# A nanobody against replication factor A protein 3

The target is replication factor A protein 3 from Polyporales: MSDITSPRVNSARLADHVGRHVRLAGKVLKVAGDAAIVEASDGGNVEVKILGSQAATIKDQYVEIVGQVTEPGVVKMLNCINLGDKLDMAIVDFVVEKWHSPQFSSMF

The starting binder is a nanobody: EVQLVESGGGLVQAGGSLRLSCAASGSISSLNLMGWYRQAPGKQRVVVASITSGGITDYSNSVKGRFTISRDNAKNTVYLQMNSLKPEDTAVYYCWLFLLGSPYYWGQGTQVTVSS

Predicted structure:
Amino acid sequence: MSDITSPRVNSARLADHVGRHVRLAGKVLKVAGDAAIVEASDGGNVEVKILGSQAATIKDQYVEIVGQVTEPGVVKMLNCINLGDKLDMAIVDFVVEKWHSPQFSSMF
Amino acid sequence: EVQLVESGGGLVQAGGSLRLSCAASGSISSLNLMGWYRQAPGKQRVVVASITSGGITDYSNSVKGRFTISRDNAKNTVYLQMNSLKPEDTAVYYCWLFLLGSPYYWGQGTQVTVSS
């Protein structure tokens, strides 16, 4: 299955996806050993669990984390897509909410 | 890499009209979402309108009925027709593009100023 089909989420939507894979875009606030704190597009902080050497893959201030939601507010990282030093959270949050609209599958 | 270039901004009196254009250059997948957001001085950015590559539109409540978004897929260009402009519409307007694989682009912005 393609990572591109995983739903895009903000912090408020994580509880609805426990056990599932998601894409979480956000601002990296802290990276410390086996965890990072990422501020999601709605302003909520998400704990990102990192395995081993994967911490080195987080390079930019803005990222999209592909991972599995293990509990509300926590994502286990499977992949990190670096998005650079600028990202407009208003656009990101708009796209997240469109992703979850009833019409999304017919928009394309 | 994709670049977005806005045009069509300017100074207009209240009640007037402007048409913004945004041309996307570079390699763009056929499935995408384009739109506009604006930022007034001292205010947060607000999404104004969006249009899918299939032509489905969405508008914020503050512009619904006054603004129309459209696109020309052959030119990868999106348009914002702004009618019945109000001083509250004064802002920098930014074009933006979402692609499923490499998602977020925006342009440099174009100033719209509506005088009373």

Residues are numbered sequentially along each chain, not by an antibody scheme. The site centers on a target helix bearing Ile91, Phe94, Val95, Lys98 and Trp99, flanked by Arg8, Asp88, Met107 and Phe108. The structures here are computer models, so every effect on binding is a prediction. Each mutant is built on, and compared with, the best design so far, called the incumbent.

## The central helix and its flanks

The first mutant combines T52L in CDR2 with F98D in CDR3 and ranks far lower than the start. It yields no reliable pose. Originally, binder Thr52 hydrogen-bonds to the backbone of target Met107, and binder Phe98 lies against target Arg8, Val95 and Trp99. Losing the hydroxyl or placing a charge on that largely nonpolar patch could each be responsible.

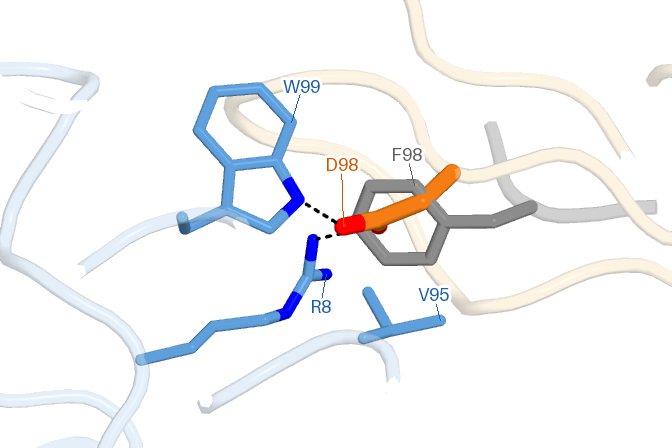
F98D beside target Arg8, Val95 and Trp99, with the old side chain gray, the new one orange and target residues blue. In every panel, a dashed line is a polar contact in that particular model; only those that persist from model to model count as bonds in the text.

With L33W in CDR1 and P103Q in CDR3, the nanobody is predicted to bind much more tightly, and both substitutions are kept. Binder Leu33 only grazes the target, whereas Trp33 covers target Phe94, Val95, Lys98 and Phe104. Binder position 103 makes no consistent contact before or after. The broad indole ring is the likelier contributor, though this pair cannot establish that.

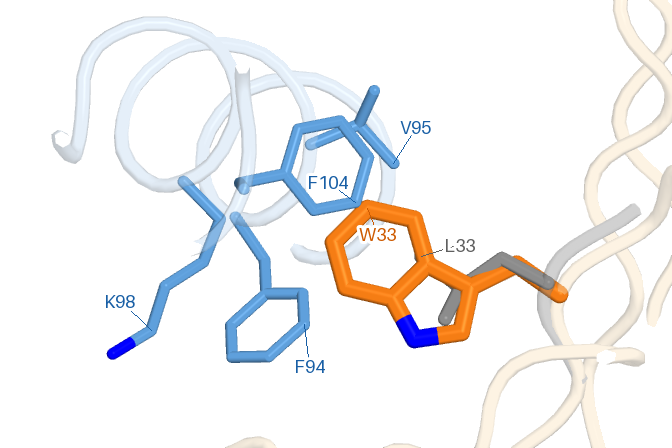
L33W with target Phe94, Val95, Lys98 and Phe104.

Adding I56Y in CDR2 and F98L gives a mutant that ranks higher and becomes the incumbent. Binder Tyr56 keeps isoleucine's contact with target Met107 and also reaches target Gln103, packing against it and forming a hydrogen bond. Binder Leu98 retains target Val95 and exchanges Trp99 for Arg8. Either change may carry the gain.

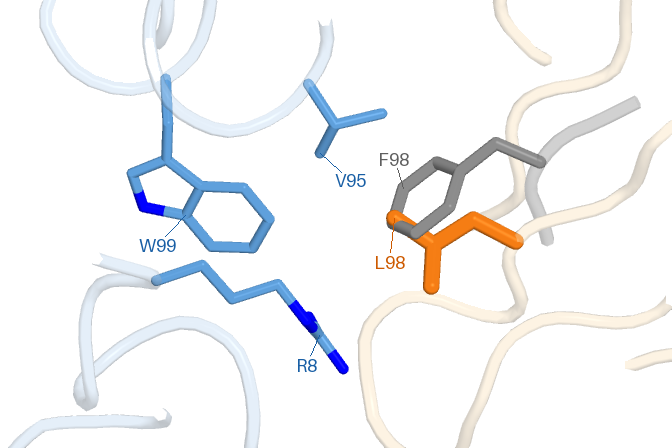
F98L with target Arg8, Val95 and Trp99.

N32S in CDR1 together with Y104V in CDR3 is predicted to be very harmful. Binder position 32 just brushes target Phe108 in both forms. Binder Tyr104, however, spans target Leu87, Val92 and Val95, while valine scarcely reaches Ile91. The short side chain probably leaves this hydrophobic surface uncovered.

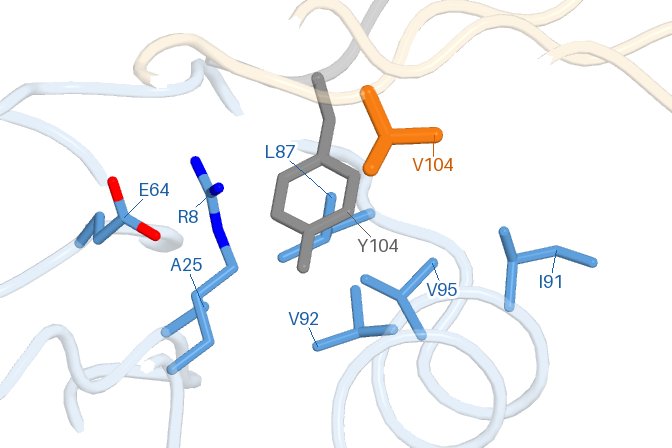
Y104V amid target residues including Leu87, Ile91, Val92 and Val95.

## The target's C-terminal end and neighboring contacts

T52I alone is predicted to bind much more weakly. Isoleucine still rests on target Met107 and Phe108, but it cannot make threonine's hydrogen bond to the Met107 backbone. The two side chains branch alike, so the hydroxyl appears to matter, consistent with the earlier leucine mutant.

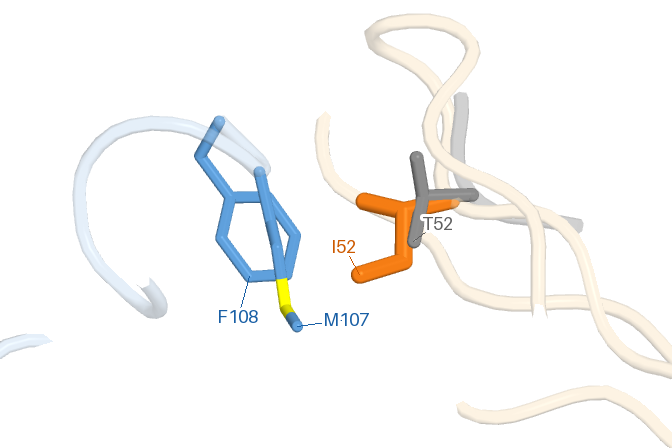
T52I next to target Met107 and Phe108.

The pair L31P in CDR1 and S102R in CDR3 ranks about level with the incumbent, which stays. Binder Pro31 meets target Phe108 as leucine does. Binder position 102 hydrogen-bonds to target Arg23 through its backbone, which may explain why a different side chain is tolerated.

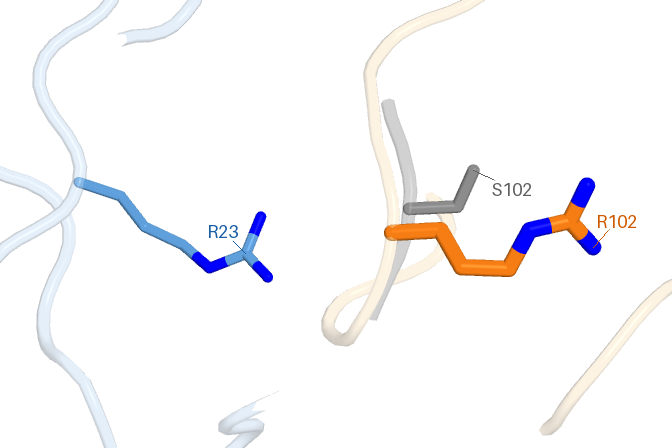
S102R beside target Arg23.

Combining Y56H with L98I produces a far lower ranking. Binder His56 holds target Met107 but loses Gln103, and binder Ile98 holds target Val95 but loses Arg8. Histidine's shorter reach and isoleucine's branch near the backbone are both plausible causes.

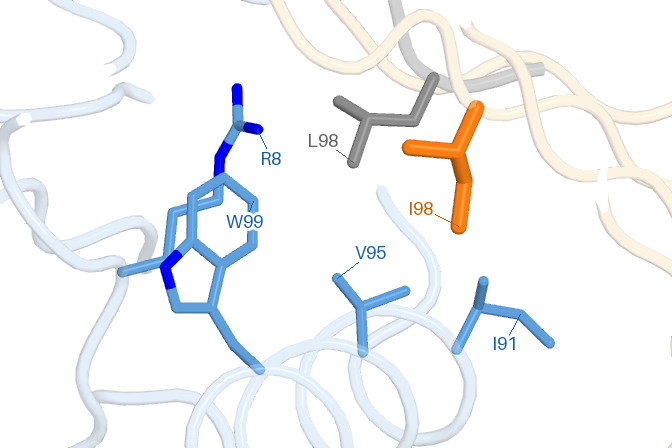
L98I with target Arg8, Ile91, Val95 and Trp99.

The reversion W33L is predicted to weaken binding greatly. In the incumbent, binder Trp33 bridges target Phe94, Val95 and Lys98 to Met107 and Phe108; leucine makes only glancing contact with Val95 and Lys98. Binder Tyr56 also loses its hold on target Gln103. This single substitution isolates the value of tryptophan, whose ring seems to fill a space leucine cannot.

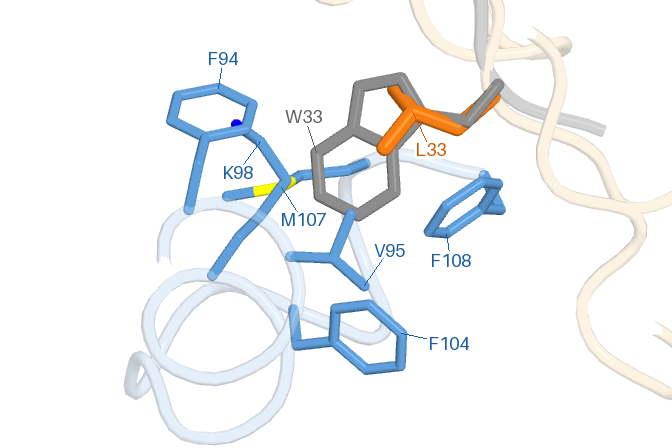
W33L among target Phe94, Val95, Lys98, Phe104, Met107 and Phe108.

When W33L is joined by Y56S, the mutant ranks far lower than the incumbent. Binder Leu33 contacts only target Lys98, and binder Ser56 keeps target Met107 without reaching Gln103. Because W33L is very harmful by itself, this says little about serine.

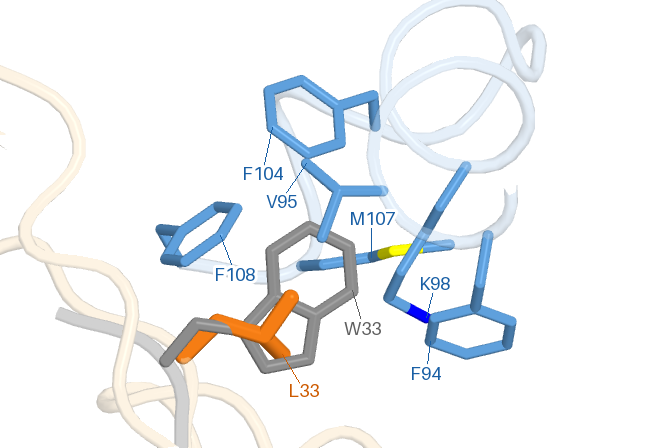
W33L in the mutant also carrying Y56S, with target Phe94, Val95, Lys98, Met107 and Phe108.

L100F, in CDR3, is predicted to be harmful. Phenylalanine preserves leucine's backbone hydrogen bond to target Arg8 and its packing against Trp99 and Phe108, and even adds target Phe104. Elsewhere, binder Tyr56 stops packing against target Gln103, and binder Trp106 loses a hydrogen bond to the target's Lys86 backbone. The bulkier ring may shift the binder, so an added contact need not help.

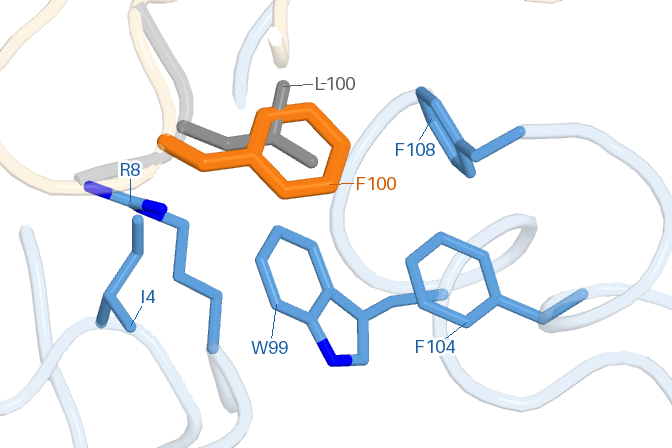
L100F with target Ile4, Arg8, Trp99, Phe104 and Phe108.

A mutant carrying S53V in CDR2 and L98Y ranks lower. Binder position 53 remains at the fringe of target Phe108. Binder Tyr98 keeps target Val95 but gives up Arg8, and binder Leu100 loses its backbone hydrogen bond to that arginine. The ring may fit less well than leucine, although the valine could contribute.

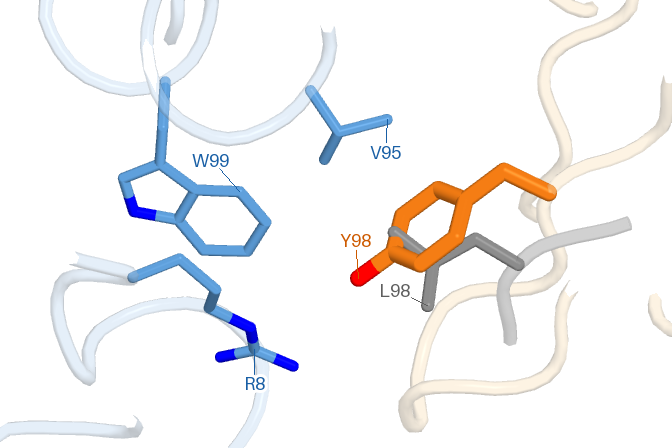
L98Y near target Arg8, Val95 and Trp99.

## CDR2 and the target's Gln103

S50I and Y56M, both in CDR2, are together predicted to bind much more weakly. Binder Ile50 adds target Phe104 to the existing Phe94 contact. Binder Met56 touches target Gln103 and Phe104 but loses the hydrogen bond and Met107. Meanwhile, binder Trp33 slips off target Phe94 and Phe108, suggesting that the new hydrophobic contacts displace better ones.

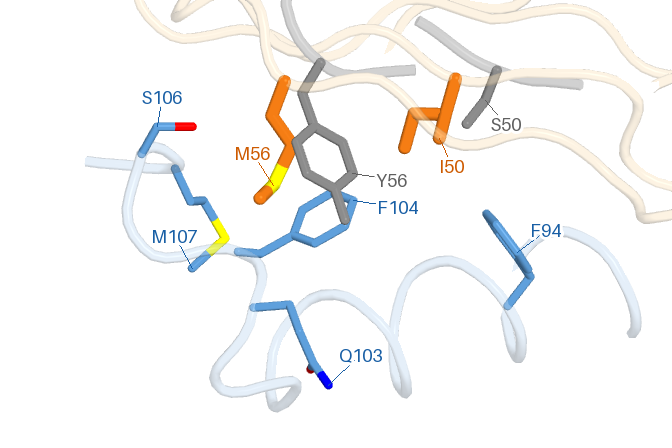
Y56M and S50I with target Phe94, Gln103, Phe104 and Met107.

On its own, Y56R ranks lower. Arginine still lies against target Met107, but both the packing and the hydrogen bond with target Gln103 disappear. Length and hydrogen-bonding capacity are apparently not enough; tyrosine's rigid ring may hold its hydroxyl in the needed position.

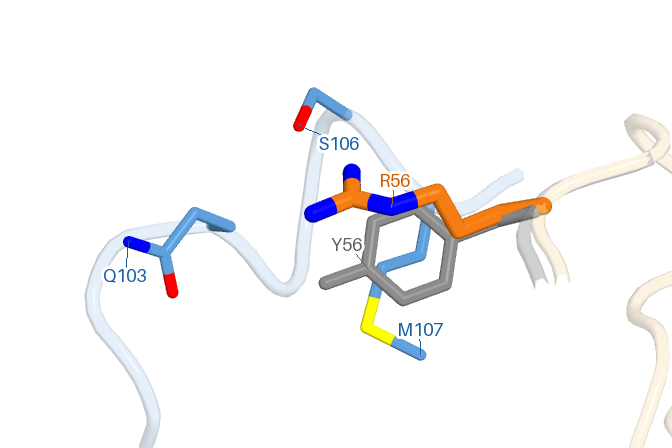
Y56R beside target Gln103, Ser106 and Met107.

## CDR3 around the target's Arg8 and Trp99

L100I is predicted to be helpful, and this mutant becomes the incumbent. Like leucine, isoleucine packs against target Trp99 and Phe108 while its backbone hydrogen-bonds to Arg8. Binder Leu31 gains target Met1, but contacts with target Lys86 and Leu87 are lost elsewhere. The contacts do not clearly explain the improvement.

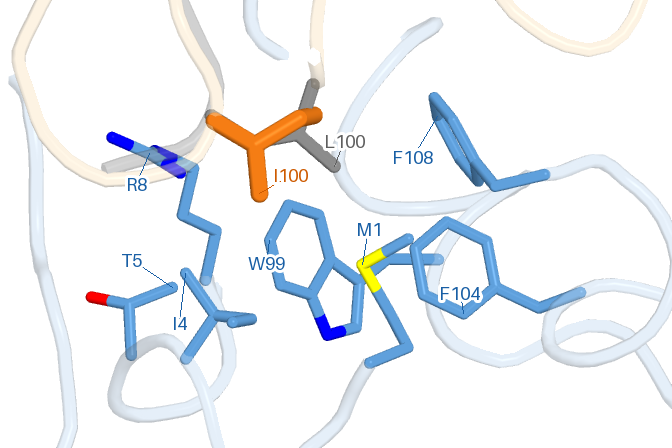
L100I with target Met1, Ile4, Arg8, Trp99 and Phe108.

The CDR3 pair L98E and Q103I ranks far lower, and its placement on the target is uncertain. In the incumbent, binder Leu98 contacts target Arg8 and Val95, and binder Gln103 has come to rest on target Ile81 and Leu83. Burying a carboxylate against Val95 may be costly despite the nearby arginine, but the substitutions cannot be separated.

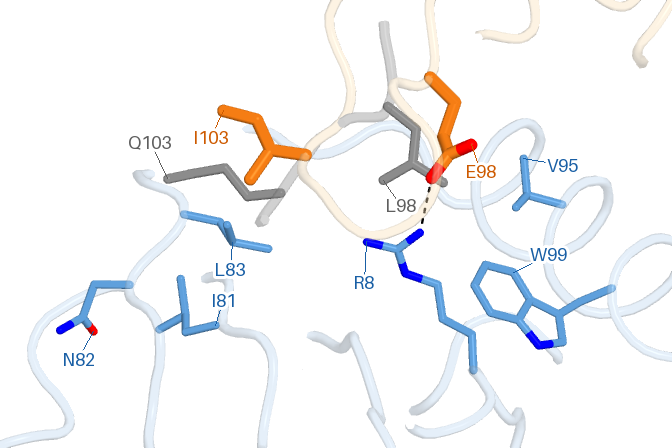
L98E and Q103I with target Arg8, Ile81, Leu83, Val95 and Trp99.

S53L with L98Q is predicted to be very harmful, and no dependable complex emerges. Binder Ser53 has little target contact to lose, which casts suspicion on replacing the leucine against target Val95. Glutamine is neutral, so polarity itself may be unwelcome there, although a bulkier residue 53 could also interfere.

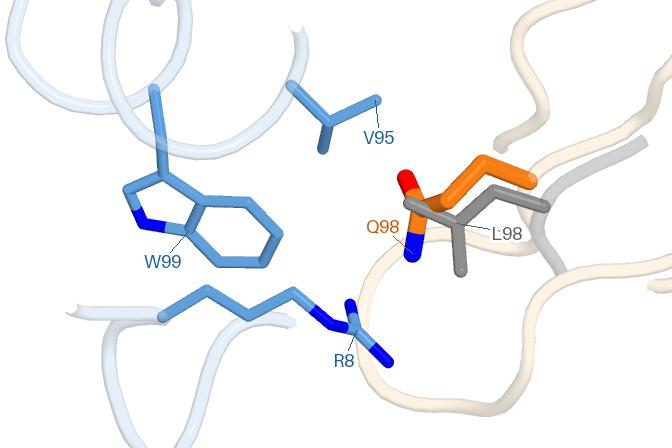
L98Q near target Arg8, Val95 and Trp99.

With S53N and I100G, the binder is predicted to bind far more weakly. Binder Asn53 remains peripheral, while Gly100 loses all consistent contact with target Arg8, Trp99 and Phe108. Binder Leu31 also leaves target Met1 and Ile4. Glycine probably both removes hydrophobic packing and loosens the loop.

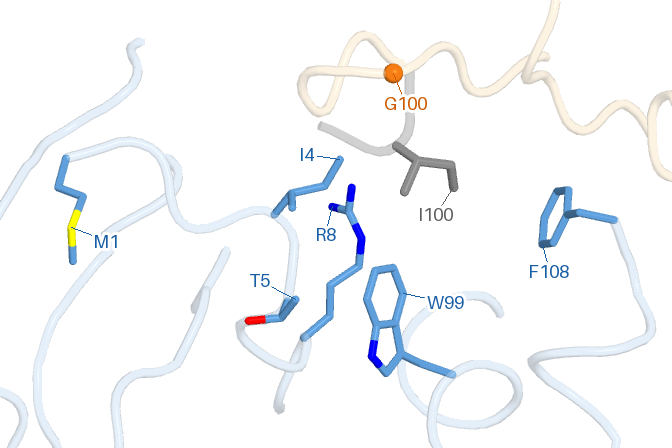
I100G with target Met1, Ile4, Arg8, Trp99 and Phe108.

Pairing S53R with W96Y in CDR3 gives a much lower ranking. No trustworthy pose is found. In the incumbent, binder Trp96 covers target Ile91, Phe94 and Val95, and Ser53 only skims target Phe108. Tyrosine may cover the helix less well, or the large, charged arginine may disturb the edge.

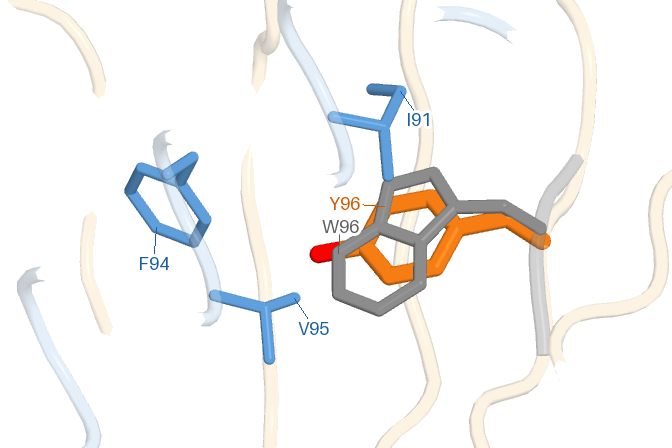
W96Y against target Ile91, Phe94 and Val95.

## What the target wants from a binder

The best design overall carries L33W, I56Y, F98L, L100I and P103Q. It ranks far higher than the start and has a confidently modeled interface.

Its sequence is: EVQLVESGGGLVQAGGSLRLSCAASGSISSLNWMGWYRQAPGKQRVVVASITSGGYTDYSNSVKGRFTISRDNAKNTVYLQMNSLKPEDTAVYYCWLLLIGSQYYWGQGTQVTVSS

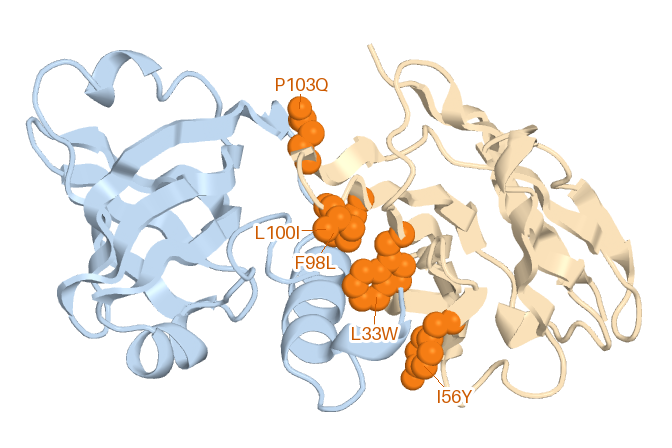
The whole final complex, with the target pale blue, the binder pale orange and side chains that differ from the start as orange spheres.

The predictions favor broad aromatic coverage of the target helix around Phe94 and Val95. Binder Trp33 has the clearest support; Trp96 and Tyr104 look important but are changed only in pairs. Toward the target's C-terminus, the models favor binder Thr52, bonded to the Met107 backbone, and binder Tyr56, reaching Gln103.

Beside target Arg8 and Trp99, medium-sized aliphatic side chains fare best: isoleucine at binder position 100 and, on paired evidence, leucine at 98. Binder framework residues Arg45 and Tyr37 meet target Asp88, and binder Asp58 forms a salt bridge with target Lys98, though none of these is varied. Binder positions 31 and 102 appear tolerant.

The predictions argue against shrinking the binder's aromatic residues, removing the hydroxyl at 52, placing polar or acidic groups at 98, and using phenylalanine or glycine at 100.